# Substitutions in a nanobody against a bacterial nucleotidyltransferase domain-containing protein

Target sequence: MVDATVMSAIRAYLDQVREAGIHVSRAVLFGSHARGQGGPDSDIDLVVIAPEFDPRPDRELVRRLWRVRATSDSRIEPIAAGVRQWEREDGSALLELARREGVEVG

Starting nanobody, numbered sequentially: QVKLEESGGGLVQAGGSLRLSCAASGRTSGIKFRGWFRQTPGKERELVAAIIGSRSSTHYADSVKGRFTISRDNAKSTVYLQMNSLKPEDTAVYYCAAVDVFSLKNYWGPGTQVTVSS

Predicted starting complex, target first:
Amino acid sequence: MVDATVMSAIRAYLDQVREAGIHVSRAVLFGSHARGQGGPDSDIDLVVIAPEFDPRPDRELVRRLWRVRATSDSRIEPIAAGVRQWEREDGSALLELARREGVEVG
Amino acid sequence: QVKLEESGGGLVQAGGSLRLSCAASGRTSGIKFRGWFRQTPGKERELVAAIIGSRSSTHYADSVKGRFTISRDNAKSTVYLQMNSLKPEDTAVYYCAAVDVFSLKNYWGPGTQVTVSS
Repeated sequence: MVDATVMSAIRAYLDQVREAGIHVSRAVLFGSHARGQGGPDSDIDLVVIAPEFDPRPDRELVRRLWRVRATSDSRIEPIAAGVRQWEREDGSALLELARREGVEVG
Repeated sequence: QVKLEESGGGLVQAGGSLRLSCAASGRTSGIKFRGWFRQTPGKERELVAAIIGSRSSTHYADSVKGRFTISRDNAKSTVYLQMNSLKPEDTAVYYCAAVDVFSLKNYWGPGTQVTVSS
């Protein structure tokens, strides 16, 4: 179960990412907050899925995700993933963890 | 490129302890995931423990919670798995893993055998 204030922080962050020109199609929360076990100091581990990240995230766009967190919520640890990259079942161990344990949030 | 090297595996009696180490070398600046997986013959590799992000969020498999502790030493670029109260079912090859969050590339160590005798 995900805390409502964490969900609000994520939605505000994703709105700012969209305002920064990234067309977020999906977002997946994973880690301790997705399990309902996060504390106030826990990371908000968030996969941000957008077509601009296909076939793989451009370094400048990834840096943009990190700049947006600086003006929203510093607990957010964003991970860029392309739409097609996310749909592939072969992938990084990190994306596989997020698919297995994650909660779609946006 | 990142290279991972495990150490600390071996043979131990049930109830005993081992500490695995995984040293990372190379370009580690994008590494936000460090973890341990284990595999027995004929089965898929399973996640045992992970440290994620700058605030060190930890994740453990249910079968190891309370017995295993993952930690890291950033100065040595090394991640540890402290394994206490070992059981024969913990016998497996243990692999360390790292993920670069910019490329999402997986890096794996060669693996270290842990054998727990009854």

All structures and binding effects described here, however plausible, were computed rather than measured.

## Step 1: phenylalanine 33 to histidine

Histidine at position 33 in CDR1 was strongly disfavored by the calculation, and no reliable complex emerged. Phe33 had rested against the target's Leu94, an aliphatic surface that probably suited a smaller, polar ring poorly.

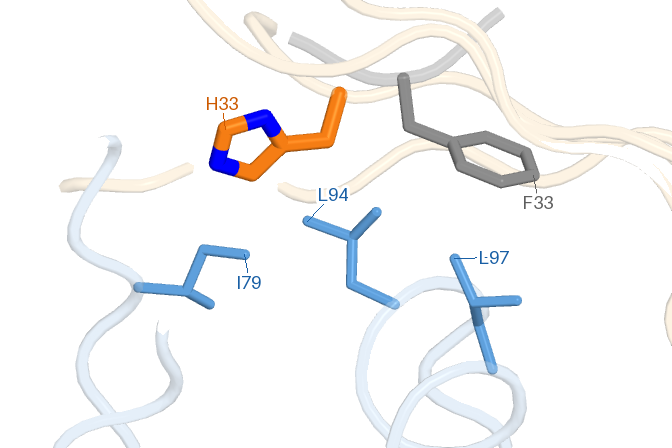
Phenylalanine 33 (gray) to histidine (orange), with target Ile79, Leu94 and Leu97 (blue). Throughout, dashed lines are the polar contacts of just the one model drawn; a bond that most other predictions lack is treated as absent in the text.

## Step 2: valine 101 to serine, asparagine 106 to arginine

This CDR3 pair scored far below the starting design, leaving the binding mode uncertain. Val101 had only grazed the target's Ile79, whereas Asn106 had hydrogen-bonded to the target backbone at Gly91 and Ala93. A long arginine might not reproduce those bonds, but neither substitution was tested alone.

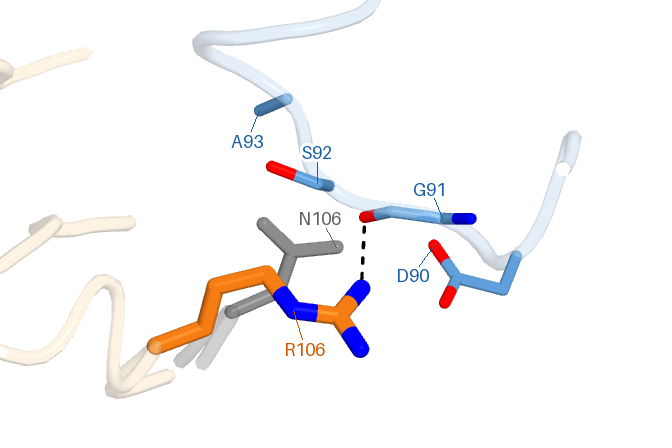
Asparagine 106 to arginine, with target Asp90, Gly91, Ser92 and Ala93.

## Step 3: glycine 53 to phenylalanine, asparagine 106 to arginine

Predicted affinity was far lower with these two substitutions, again without a dependable structure. Gly53 in CDR2 had lightly touched the target's Asp43 and Glu77, where a phenyl ring may not have fitted, although Arg106 could equally have been responsible.

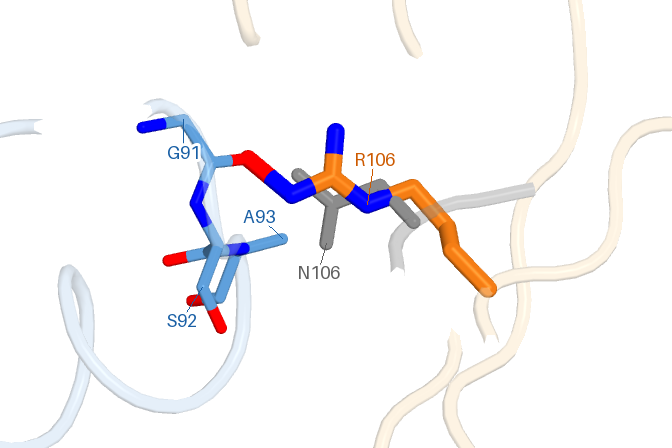
Asparagine 106 to arginine, with target Gly91, Ser92 and Ala93.

## Step 4: leucine 104 to isoleucine

Isoleucine at this CDR3 position scored level with the starting design and was not kept. Like leucine, it lay against the target's Leu95. It also reached Ile79 and formed a backbone hydrogen bond to Ser92, but the patch appeared to accept either isomer equally.

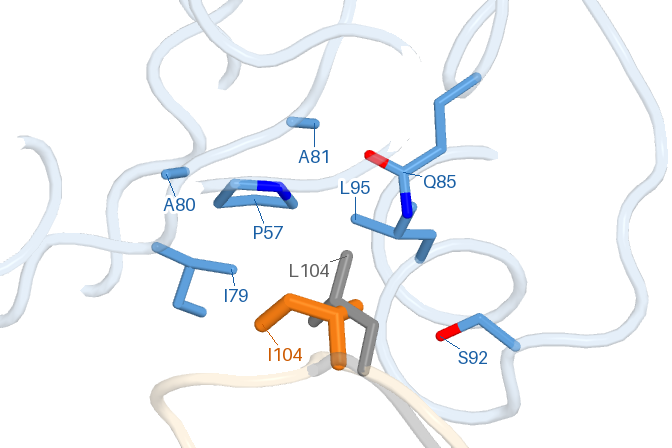
Leucine 104 to isoleucine, with target residues including Ile79, Ser92 and Leu95.

## Step 5: lysine 32 to asparagine, isoleucine 52 to tryptophan, serine 54 to histidine

The triple variant outperformed the starting design in silico and became the best design so far. Ile52 in CDR2 had contacted only the target's Phe30. Trp52 spread across Phe30, Gly31, Asp45 and Leu97 and hydrogen-bonded to Asp45, as befits a broad ring carrying an NH donor.

His54 preserved serine's hydrogen bond to the target's Glu77, adding packing there and a backbone bond to Asp43. In CDR1, Asn32 gave up lysine's contact with the target's Trp66 and only brushed Glu77. Tryptophan gained the most contacts, but its contribution was not isolated.

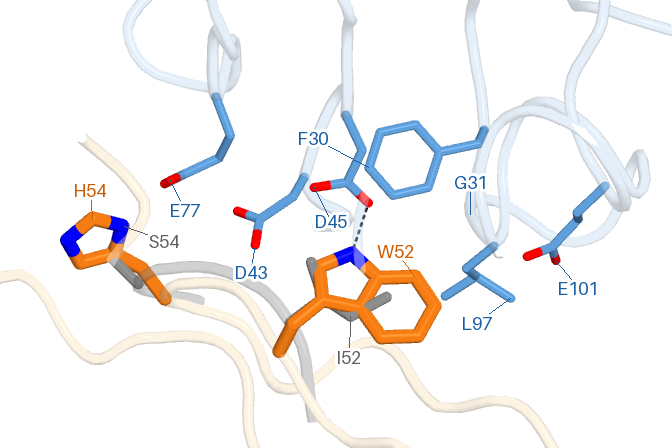
Isoleucine 52 to tryptophan and serine 54 to histidine, with target residues including Phe30, Asp43, Asp45, Glu77 and Leu97.

## Step 6: tryptophan 52 to valine, serine 56 to threonine, asparagine 106 to tyrosine

This combination was a much poorer predicted binder than the best design so far and could not be placed reliably. Valine lacked the reach and donor of Trp52, and tyrosine displaced the backbone-binding amide of Asn106. Ser56 had merely skirted the target's Asp43. The three effects could not be separated.

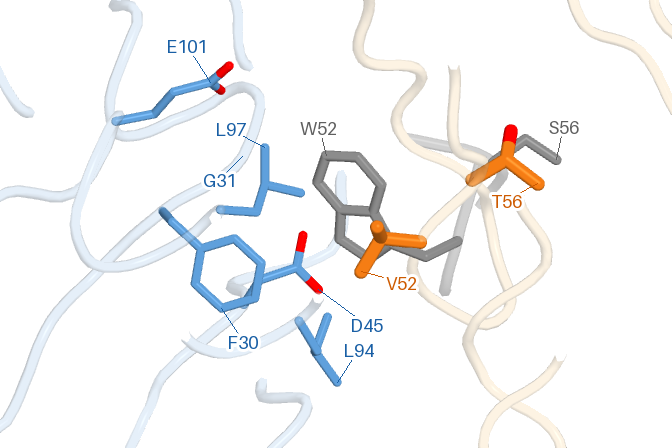
Tryptophan 52 to valine and serine 56 to threonine, with target residues including Phe30, Asp45 and Leu97.

## Step 7: valine 101 to leucine, serine 103 to aspartate

These CDR3 substitutions scored above the best design so far, and both were carried forward. The contacts did not explain why. Leu101 traded valine's packing against the target's Ile79 for a glancing touch on Leu94. Asp103, like serine, only grazed the target's Arg56, and it now brushed Gln85. Attraction to the arginine was conceivable, but no salt bridge appeared.

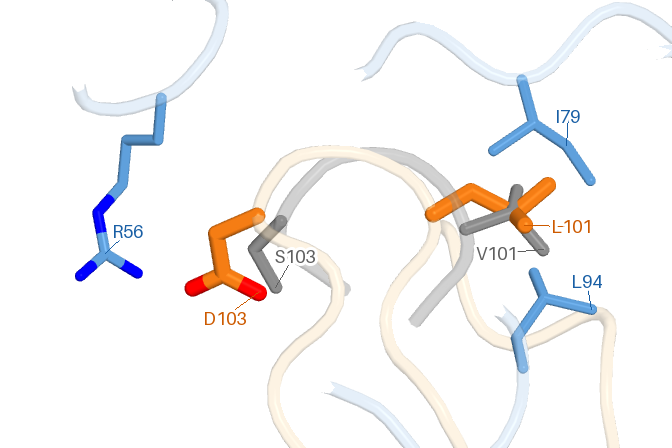
Valine 101 to leucine and serine 103 to aspartate, with target Arg56, Ile79 and Leu94.

## Step 8: asparagine 32 to tyrosine

Tyrosine at position 32 was strongly favored by the calculation and entered the best design so far. Where asparagine had scarcely reached the target's Glu77, Tyr32 hydrogen-bonded to it and packed against Trp66, Ile79 and Leu94. A hydroxyl-tipped ring plausibly suited this hydrophobic patch with an acidic edge. Elsewhere, the binder's Leu101 gained contact with Trp66, while its Phe33 exchanged Leu97 for Ala93.

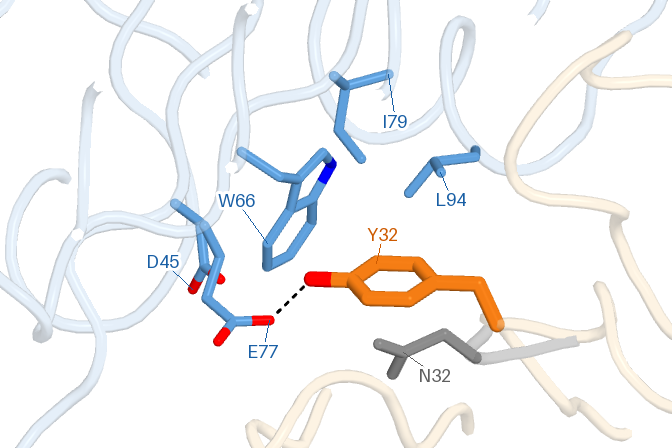
Asparagine 32 to tyrosine, with target Asp45, Trp66, Glu77, Ile79 and Leu94.

## Step 9: histidine 59 to tyrosine

Predicted affinity was essentially unchanged by tyrosine at this CDR2 position, so histidine stayed. Both rings lay against the target's Leu97 and Glu101. The hydrogen bond moved from Glu101 to Arg100, apparently an even trade.

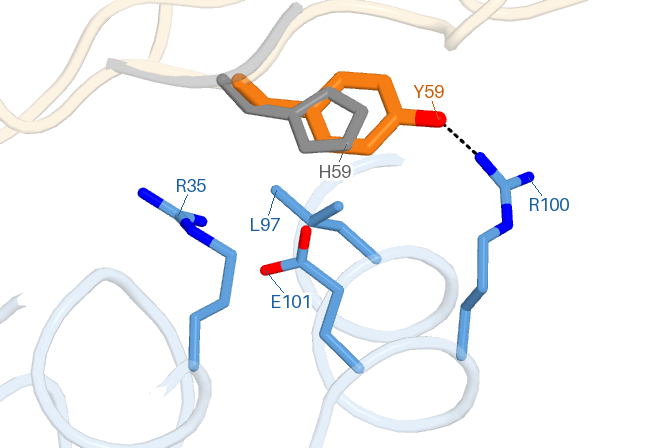
Histidine 59 to tyrosine, with target Arg35, Leu97, Arg100 and Glu101.

## Step 10: histidine 54 to threonine

Threonine at position 54 performed about as well in silico as histidine and was not adopted. It lost the ring's packing against the target's Trp66 and Glu77, but kept both hydrogen bonds to Glu77 and added a backbone bond to Asp43. Hydrogen bonding seemed to matter more here than bulk.

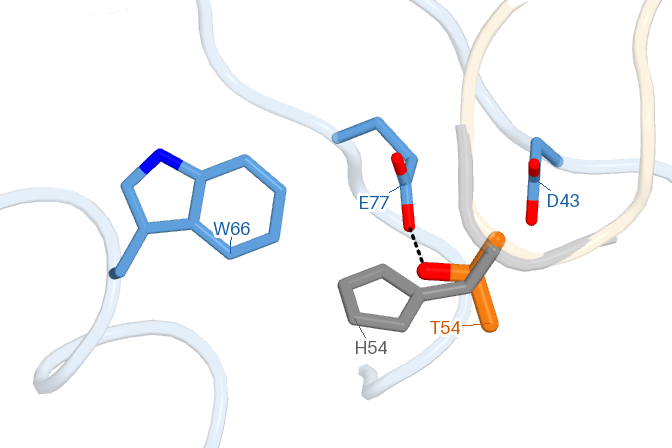
Histidine 54 to threonine, with target Asp43, Trp66 and Glu77.

## Step 11: glycine 53 to tryptophan, leucine 104 to isoleucine

Together these underperformed the best design so far by a wide margin in silico and yielded no trustworthy complex. Because Ile104 had been neutral in an earlier background, the likelier cause was tryptophan crowding the space beside the target's Asp43 and Glu77.

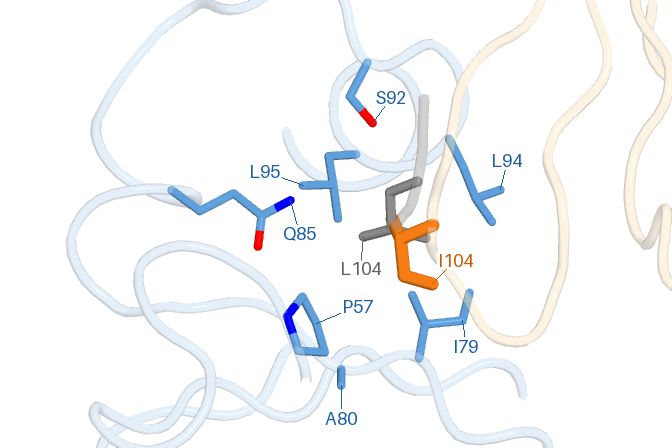
Leucine 104 to isoleucine, with target residues including Ile79, Ser92, Leu94 and Leu95.

## Step 12: serine 57 to threonine

The calculation had no clear preference for threonine at this CDR2 position, and serine remained. Both hydrogen-bonded to the target's Asp45, suggesting that the extra methyl group mattered little.

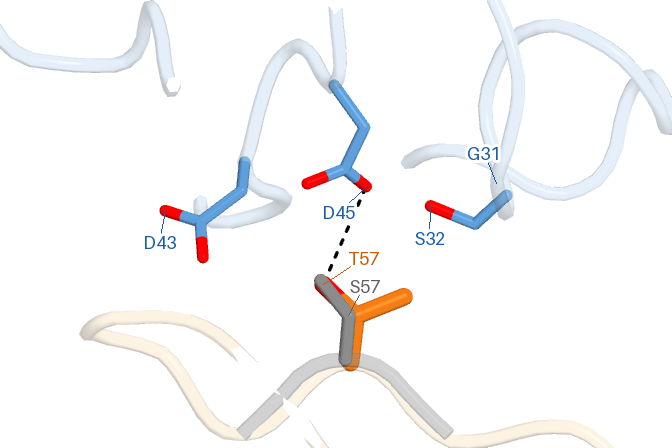
Serine 57 to threonine, with target Gly31, Ser32, Asp43 and Asp45.

## Step 13: tyrosine 32 to lysine

Restoring the original lysine gave a much poorer predicted binder than the best design so far. Lys32 formed a salt bridge with the target's Glu77 and still touched Ile79, but lost Trp66 and Leu94. The binder's His54 also parted from Trp66. Charge pairing apparently could not replace aromatic packing.

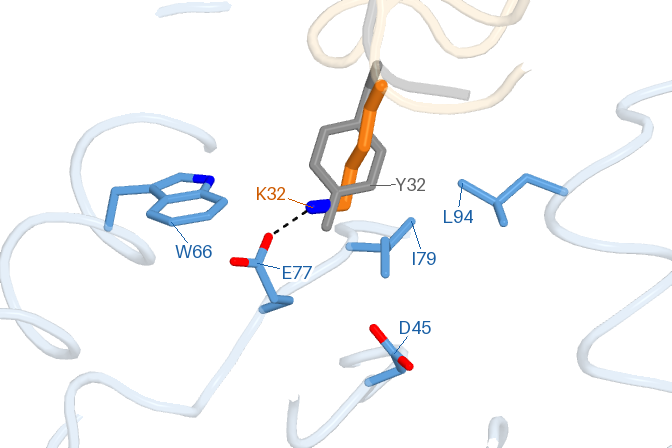
Tyrosine 32 to lysine, with target Asp45, Trp66, Glu77, Ile79 and Leu94.

## Step 14: histidine 54 to serine

Returning to serine left predicted affinity about the same, and His54 was retained. Like threonine, serine gave up the ring's packing but hydrogen-bonded to the target's Glu77 and Asp43. This hinted that histidine had contributed little in step 5, although the background had since changed.

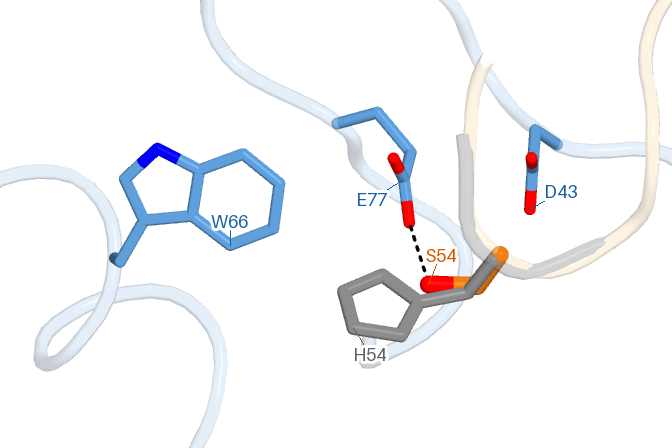
Histidine 54 to serine, with target Asp43, Trp66 and Glu77.

## Step 15: tyrosine 32 to histidine, serine 57 to tyrosine, asparagine 106 to tyrosine

This variant scored far below the best design so far, with no well-defined binding mode. It shrank the ring that had spanned the target's Trp66, Ile79 and Leu94, and put bulky rings in place of two small hydrogen-bonding residues. Any of the three could have caused the drop.

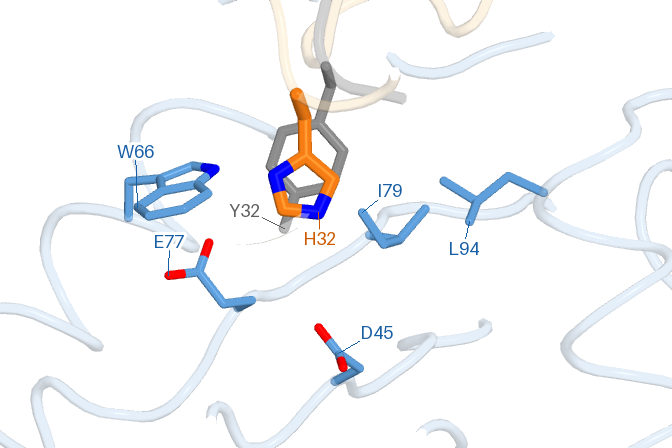
Tyrosine 32 to histidine, with target Asp45, Trp66, Glu77, Ile79 and Leu94.

## Step 16: glycine 53 to alanine

Alanine at position 53 was heavily disfavored by the calculation. Glycine had lightly touched the target's Asp43 and Glu77, whereas Ala53 made no consistent contact. The neighboring His54 lost its packing against Trp66 and Glu77 and its backbone bond to Glu77. New contacts with the target's Leu97 and Asp45 did not compensate. Together with the phenylalanine and tryptophan variants, this suggested that the loop needed glycine's small size or backbone flexibility.

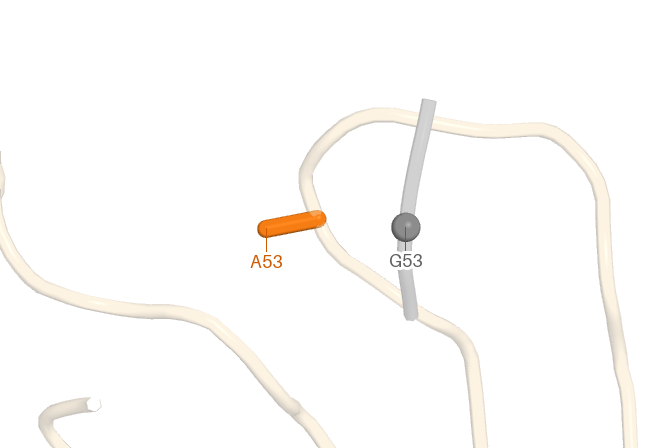
Glycine 53 to alanine, with the old binder laid onto the new pose and no target residue near enough to draw.

## Step 17: arginine 55 to histidine

Histidine at this CDR2 position scored on a par with arginine and was not kept. Arg55 had formed a salt bridge with the target's Asp43, packed against Arg75 and hydrogen-bonded to the backbone of Asp41 and Ser74. His55 held only Asp43, through packing and hydrogen bonds, and the binder's His59 lost its bond to Glu101. Removing a positive charge near the target's Arg69 may have offset these losses.

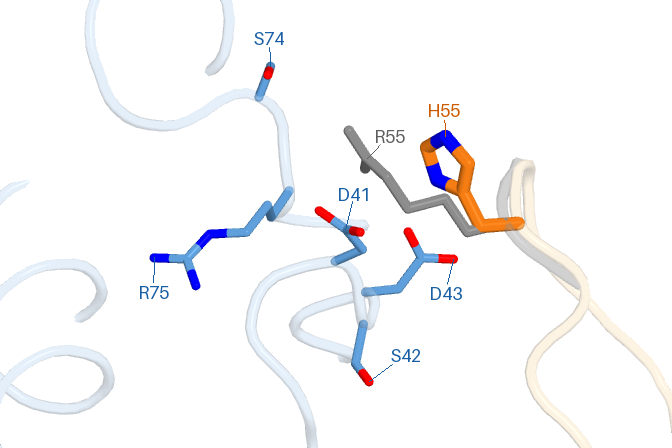
Arginine 55 to histidine, with target Asp41, Ser42, Asp43, Ser74 and Arg75.

## What the predictions favored

The best design overall came from step 8 and carried the substitutions Tyr32, Trp52, His54, Leu101 and Asp103. It was a far better predicted binder than the starting nanobody, with a confidently modelled interface.

Its sequence was: QVKLEESGGGLVQAGGSLRLSCAASGRTSGIYFRGWFRQTPGKERELVAAIWGHRSSTHYADSVKGRFTISRDNAKSTVYLQMNSLKPEDTAVYYCAAVDLFDLKNYWGPGTQVTVSS

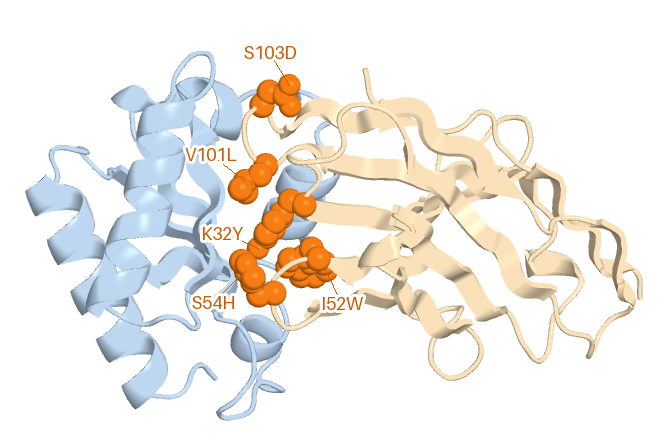
The final complex, with the target pale blue, the binder pale orange and side chains that differ from the start as orange spheres.

The predictions favored aromatic residues on the target's hydrophobic surface, especially ones that also hydrogen-bonded to a neighboring acid. The clearest case was the binder's Tyr32, covering Trp66, Ile79 and Leu94 while bonding to Glu77. Trp52 did likewise with Phe30, Leu97 and Asp45, though it was never varied alone. The binder's Phe33 and Leu104 supplied nonpolar packing on Leu94 and Leu95, and its Leu101 and Phe102 covered Val62.

The target's acidic Asp43, Asp45, Glu77 and Glu101 were met by hydrogen-bonding residues at binder positions 54, 55, 57 and 59, where the polar alternatives tried made little predicted difference. The calculations argued against asparagine or lysine at 32, histidine at 33 and enlarging Gly53, even to alanine. They also gave reason to keep Asn106 against the target's Gly91–Ala93 backbone, since every variant replacing it scored far lower, though always alongside other substitutions.